# Antibody side chains at the helical face of an SMI1/KNR4 family protein

An aspartate on a helix, one turn from a tyrosine, lay within reach of both antibody chains at this site. The target was an SMI1/KNR4 family protein from Bacillales, and the binder was an Fv with a heavy chain (HC) and a light chain (LC). All structures and binding effects described here were computed, and none is an experimental finding.

Target sequence: MIFEKISFYPGKITYEDFDIDINKPLDFEDDGLKEDMFKVQYPDNFILDIGWYSGVNKFNIYIIKDFDWDNPIKKTECDLVDLYSKTETYAVYIRDLLSN

Starting Fv: VH: QVQLQQSDAELVKPGASVKISCKASGYDFTEHLMHWVKQKPEQGLEWIGYIPPSNGNTKYNEKFKGKATLTADKSSSTAYMQLNSLTSEDSAVYFCKMSHPGYWGQGTTLTVSS VL: DIVMTQSQKFMSTSLGNRVSVTCKASQNIQNLLAWFQQKPGQSPKTLIYSASNRQSGVPDRFTGSGSGTDFTLTINNVQSEDLAEYFCQQQINHPHTFGGGTKLEIK

Numbering is sequential along each chain, and residues without an HC or LC label belong to the target. Each replacement was made in the reference, the best design up to that round, and compared with it.

## Round 1: LC His94Leu

LC His94, in CDR-L3, hydrogen-bonded to the backbone of Asp96 and Ser99 and rested against Ser99. Leucine was strongly disfavored by the calculation. No reliable pose emerged, possibly because a hydrocarbon side chain cannot supply those bonds.

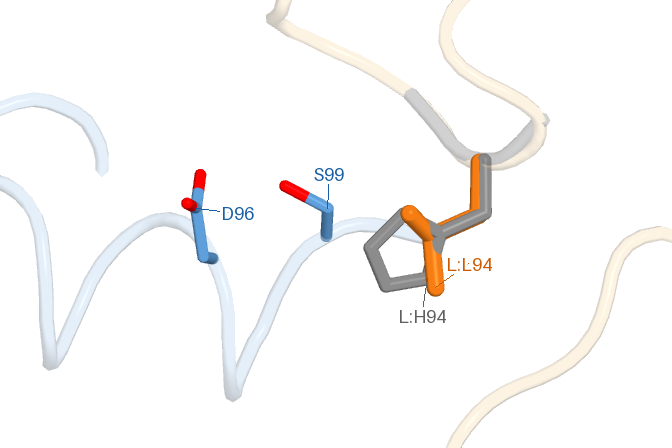
LC His94Leu overlaid on the earlier pose near target Asp96 and Ser99, with the old side chain gray, the new one orange and target residues blue. These views use one predicted model apiece and draw its polar contacts as dashes; the text counts only contacts that most of the models share.

## Round 2: HC Leu33Val

HC Leu33, in CDR-H1, packed against Tyr93 and Asp96. The valine variant was a far poorer predicted binder and could not be placed with confidence. Being shorter and branched nearer the backbone, valine may have failed to reach the helix.

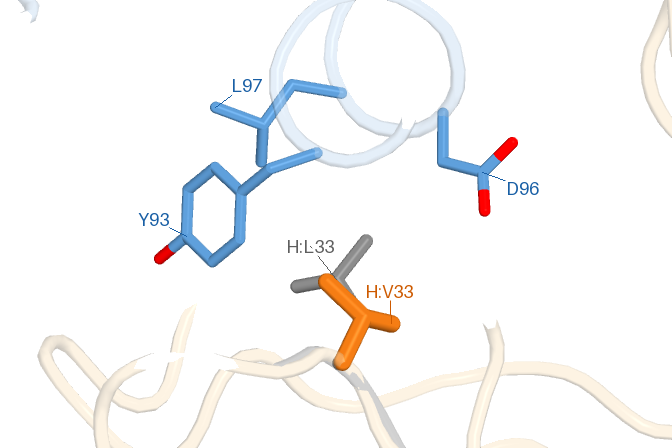
HC Leu33Val overlaid on the earlier pose, with target Tyr93, Asp96 and Leu97.

## Round 3: LC Gln30Arg

LC Gln30, in CDR-L1, lay against Tyr9 in a target loop. Arginine was predicted to strengthen binding, and the variant became the reference. The same contact persisted, so the gain had no obvious structural cause, although a flat, cationic guanidinium group can suit an aromatic ring.

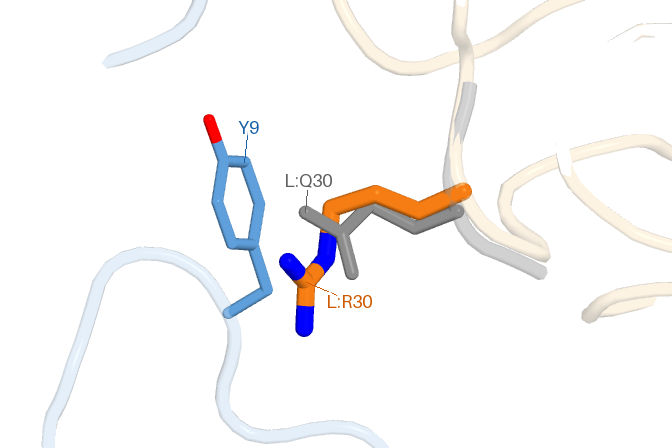
LC Gln30Arg beside target Tyr9.

## Round 4: HC Ser54His

In the new reference, HC Ser54 of CDR-H2 hydrogen-bonded to Lys74 on a target strand. Histidine was disfavored by the calculation. It touched Ile73 and Tyr93 and hydrogen-bonded to the latter, which apparently did not compensate for losing the bond to Lys74.

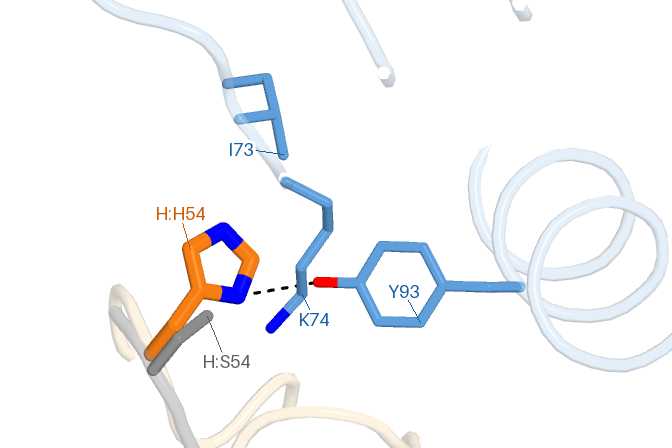
HC Ser54His with target Ile73, Lys74 and Tyr93.

## Round 5: HC Tyr50Glu

HC Tyr50, also in CDR-H2, covered Asp96 and Leu97. Glutamate was predicted to be severely damaging, and no dependable pose was obtained. Removing the ring and bringing a negative charge toward Asp96 could both have contributed.

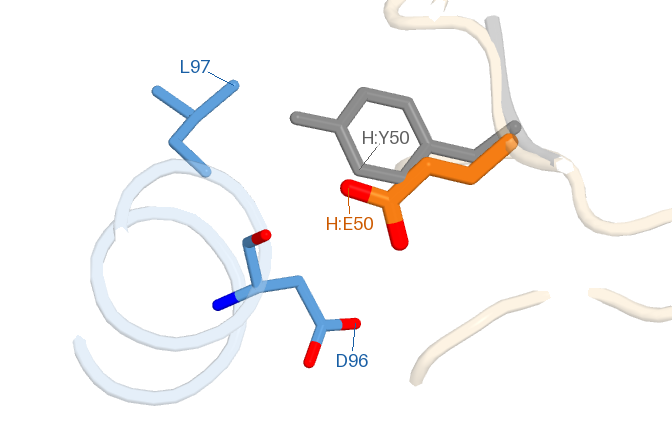
HC Tyr50Glu overlaid on the earlier pose, with target Asp96 and Leu97.

## Round 6: HC His32Tyr

HC His32, in CDR-H1, sat against Thr89 of the helix. Tyrosine was predicted to weaken binding greatly. It retained that contact, and HC Ser99 gained a hydrogen bond to Asp96, but HC Glu31 no longer packed against Tyr90. The larger ring may have disturbed its neighbor.

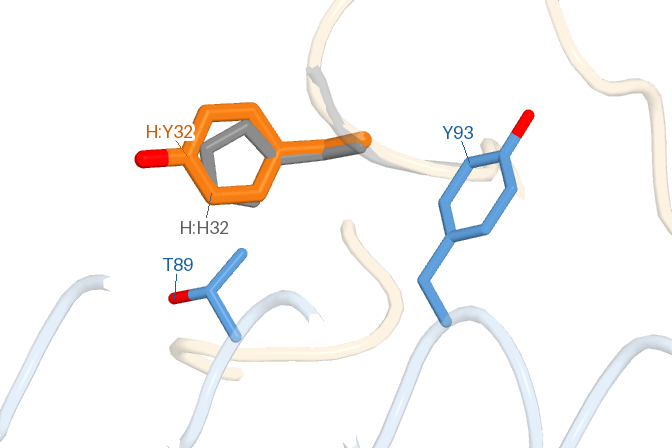
HC His32Tyr with target Thr89 and Tyr93.

## Round 7: LC Leu32Asp

LC Leu32, in CDR-L1, contacted both Tyr9 and Arg95. The calculation strongly disfavored aspartate, even though it formed a salt bridge with Arg95 and LC Gln91 gained contact with that arginine. The ion pair probably could not repay the lost nonpolar packing and the cost of desolvating a carboxylate.

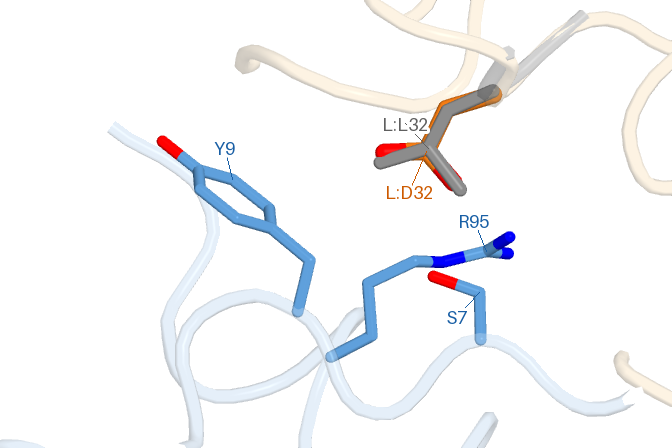
LC Leu32Asp with target Ser7, Tyr9 and Arg95.

## Round 8: LC Asn53Asp

LC Asn53, in CDR-L2, hydrogen-bonded to the backbone of Lys5. Aspartate gave a much poorer predicted binder, with no trustworthy pose. Although similar in shape, it lacks the amide donor, and its charge may have been unwelcome near Glu88.

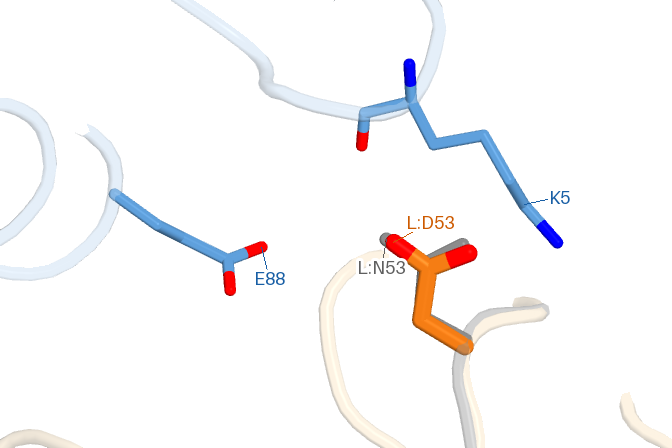
LC Asn53Asp overlaid on the earlier pose, with target Lys5 and Glu88.

## Round 9: LC Gln91Asn

LC Gln91, in CDR-L3, only grazed Arg95 and Ser99. Shortening it to asparagine was predicted to be highly damaging and left the pose uncertain. Such sparse contacts did not explain the result.

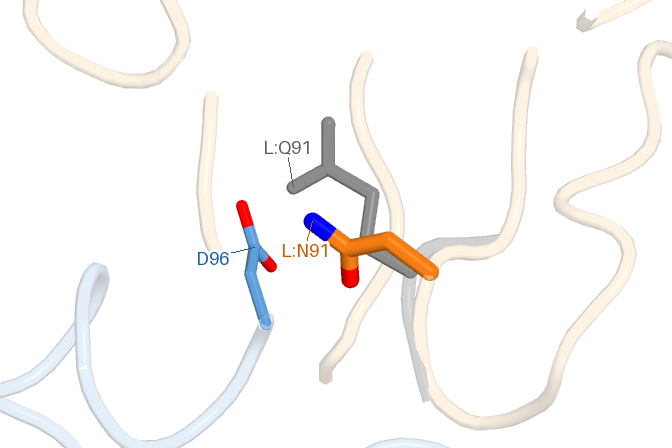
LC Gln91Asn overlaid on the earlier pose, with target Asp96.

## Round 10: LC Arg30Pro

LC Arg30, introduced in round 3, rested on Tyr9. Proline was predicted to weaken binding sharply. It made no lasting target contact, the pose shifted, and HC Glu31 lost both its hydrogen bond and its packing with Tyr90. Reaching Tyr9 seemed to need a longer side chain, and proline may also have constrained the loop.

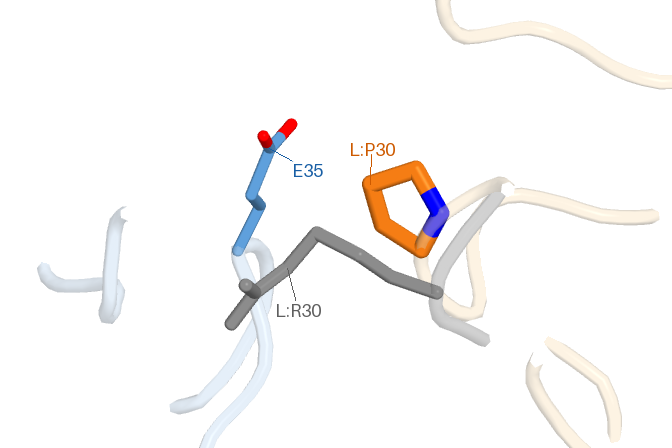
LC Arg30Pro, with the old binder overlaid on the new pose and target Glu35 shown.

## Round 11: HC Ser54Trp

HC Ser54 still supplied its hydrogen bond to Lys74 in the reference. Tryptophan was heavily disfavored by the calculation. The indole packed against Lys74 and Tyr93, and HC Ser99 bonded to Asp96. As with histidine, added surface appeared to be a poor exchange for the serine's bond.

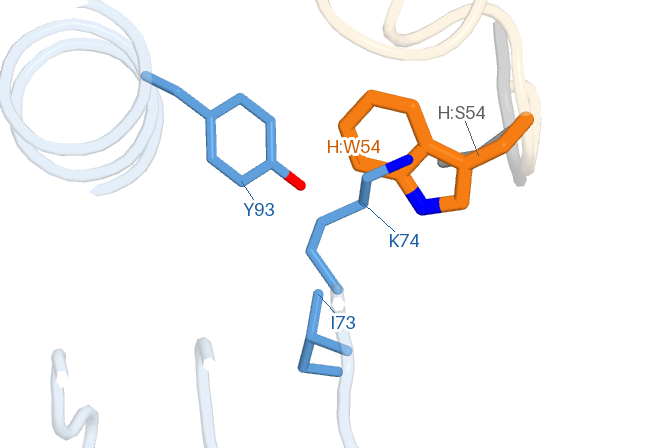
HC Ser54Trp with target Ile73, Lys74 and Tyr93.

## Round 12: LC Asn31Leu

LC Asn31, in CDR-L1, made only marginal contact with Ser7. The leucine variant was a far poorer predicted binder. Leucine found no stable partner, and two hydrogen bonds disappeared, from HC His100 to Glu88 and from the LC Ile92 backbone to Ser99. The asparagine may therefore have supported the interface indirectly.

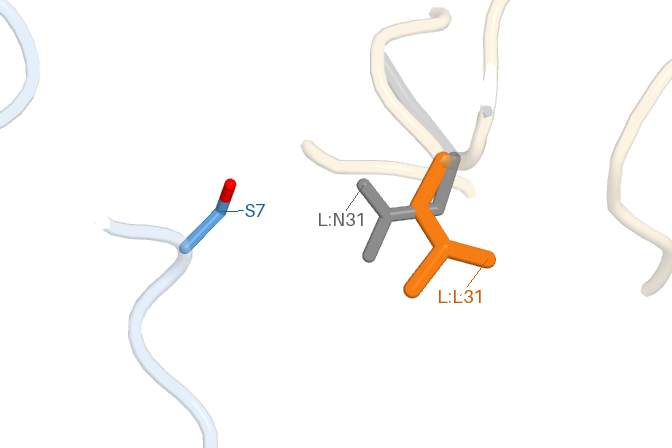
LC Asn31Leu beside target Ser7.

## Round 13: HC Ser54Arg

This replacement returned to HC Ser54, the hydrogen-bond partner of Lys74. Arginine was predicted to be severely damaging. It put a positive charge close to the lysine, although HC Ser99 again bonded to Asp96. Repulsion probably added to the cost, shared with histidine and tryptophan, of displacing a small hydroxyl side chain.

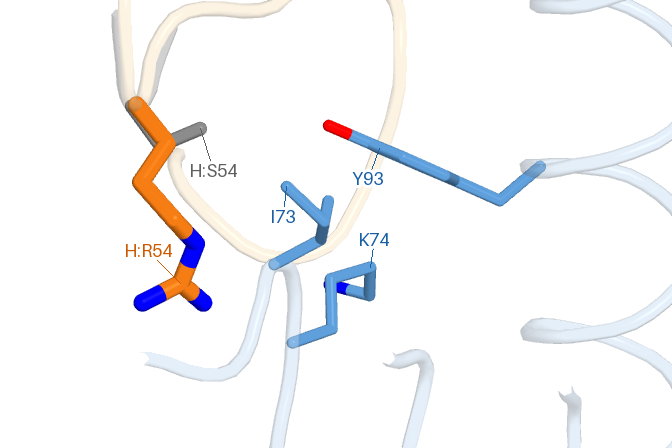
HC Ser54Arg with target Ile73, Lys74 and Tyr93.

## Round 14: HC Pro52Asp

HC Pro52, in CDR-H2, lightly brushed Tyr93 and Leu97. Aspartate was favored by the calculation and was carried into the reference alongside LC Arg30. It formed a salt bridge with Lys74 and both hydrogen-bonded to and packed against Tyr93. Engaging two residues from a nearly idle position probably accounted for the gain.

Nearby contacts also changed. HC Lys59 bonded to the backbone of target Ser99 and HC Ser99 to Asp96, while HC Tyr50 lost contact with Leu97. LC His94 exchanged its two bonds to the target backbone for packing against Asp96.

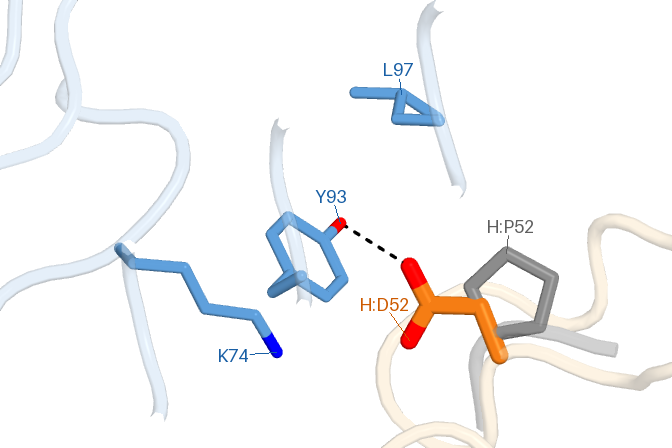
HC Pro52Asp with target Lys74, Tyr93 and Leu97.

## Round 15: HC Glu31Thr

HC Glu31, in CDR-H1, lay against Tyr90 and hydrogen-bonded to it. Threonine was predicted to weaken binding. It only skimmed Lys74, Thr89 and Tyr93, and was presumably too short to engage Tyr90. LC His94 regained its bond to the Asp96 backbone, but both it and HC Tyr50 stopped packing against that residue, and HC Lys59 lost its bond to Ser99.

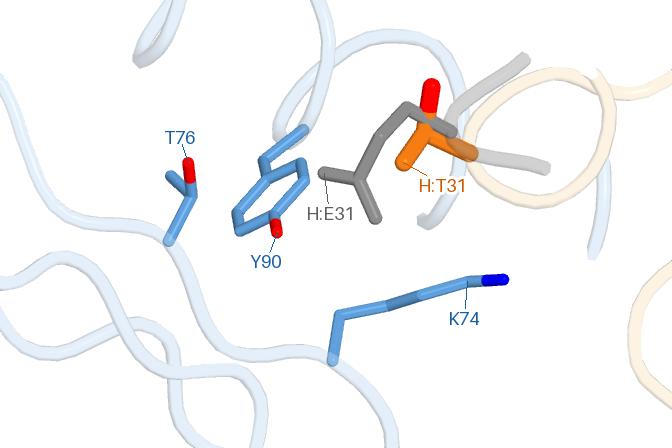
HC Glu31Thr with target Lys74, Thr76 and Tyr90.

## Round 16: LC Leu32Trp

In this reference, LC Leu32 packed against Arg95. Tryptophan produced a much poorer predicted binder. It reached Tyr9, Pro10 and Arg95, while HC Tyr50 recovered Leu97 and LC His94 its bond to the Ser99 backbone. However, contacts were lost between LC Ile92 and Tyr9, HC Tyr50 and Asp96, and HC Lys59 and Ser99. Together with round 7, this suggested a space suited to a medium-sized nonpolar group.

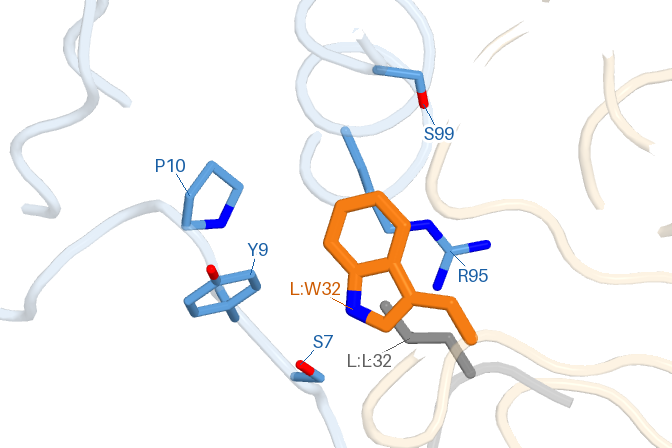
LC Leu32Trp with target Ser7, Tyr9, Pro10, Arg95 and Ser99.

## The final design and the preferences of the target

The best design carried LC Gln30Arg + HC Pro52Asp. It was a far better predicted binder than the starting Fv, and its interface was modelled with confidence.

Final Fv: VH: QVQLQQSDAELVKPGASVKISCKASGYDFTEHLMHWVKQKPEQGLEWIGYIDPSNGNTKYNEKFKGKATLTADKSSSTAYMQLNSLTSEDSAVYFCKMSHPGYWGQGTTLTVSS VL: DIVMTQSQKFMSTSLGNRVSVTCKASQNIRNLLAWFQQKPGQSPKTLIYSASNRQSGVPDRFTGSGSGTDFTLTINNVQSEDLAEYFCQQQINHPHTFGGGTKLEIK

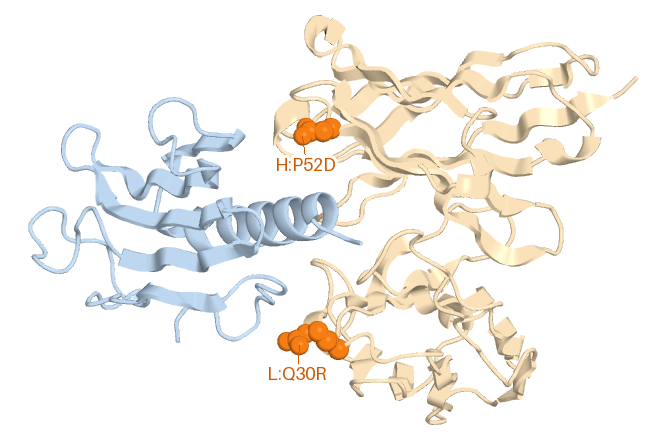
The final complex, with the target pale blue, the binder pale orange and side chains that differ from the start as orange spheres.

Along the helix, the predictions favored leucine at HC 33 against Tyr93 and Asp96, tyrosine at HC 50 over Asp96, histidine at HC 32 against Thr89, and a long polar glutamate at HC 31 for Tyr90. HC His35 and HC Ser99 bonded to Asp96, and HC His100 and LC Tyr49 to Glu88, but these positions were never varied. Around Lys74, the preferred partners were small and oxygen-bearing: aspartate at HC 52 and serine at HC 54.

On the light chain, the calculation favored arginine at LC 30 against Tyr9, leucine at LC 32 against Arg95, and the polar LC Asn53 and LC His94 beside the target's loops. It also favored retaining LC Asn31 and LC Gln91, despite their scant contacts.

The replacements to avoid, according to the predictions, were bulky or positive groups at HC 54, acids at HC 50, LC 32 or LC 53, larger rings at HC 32 or LC 32, shorter side chains at HC 31 or HC 33, and proline at LC 30. A new salt bridge accompanied a predicted gain where it replaced a marginal contact, but not where it displaced established nonpolar packing.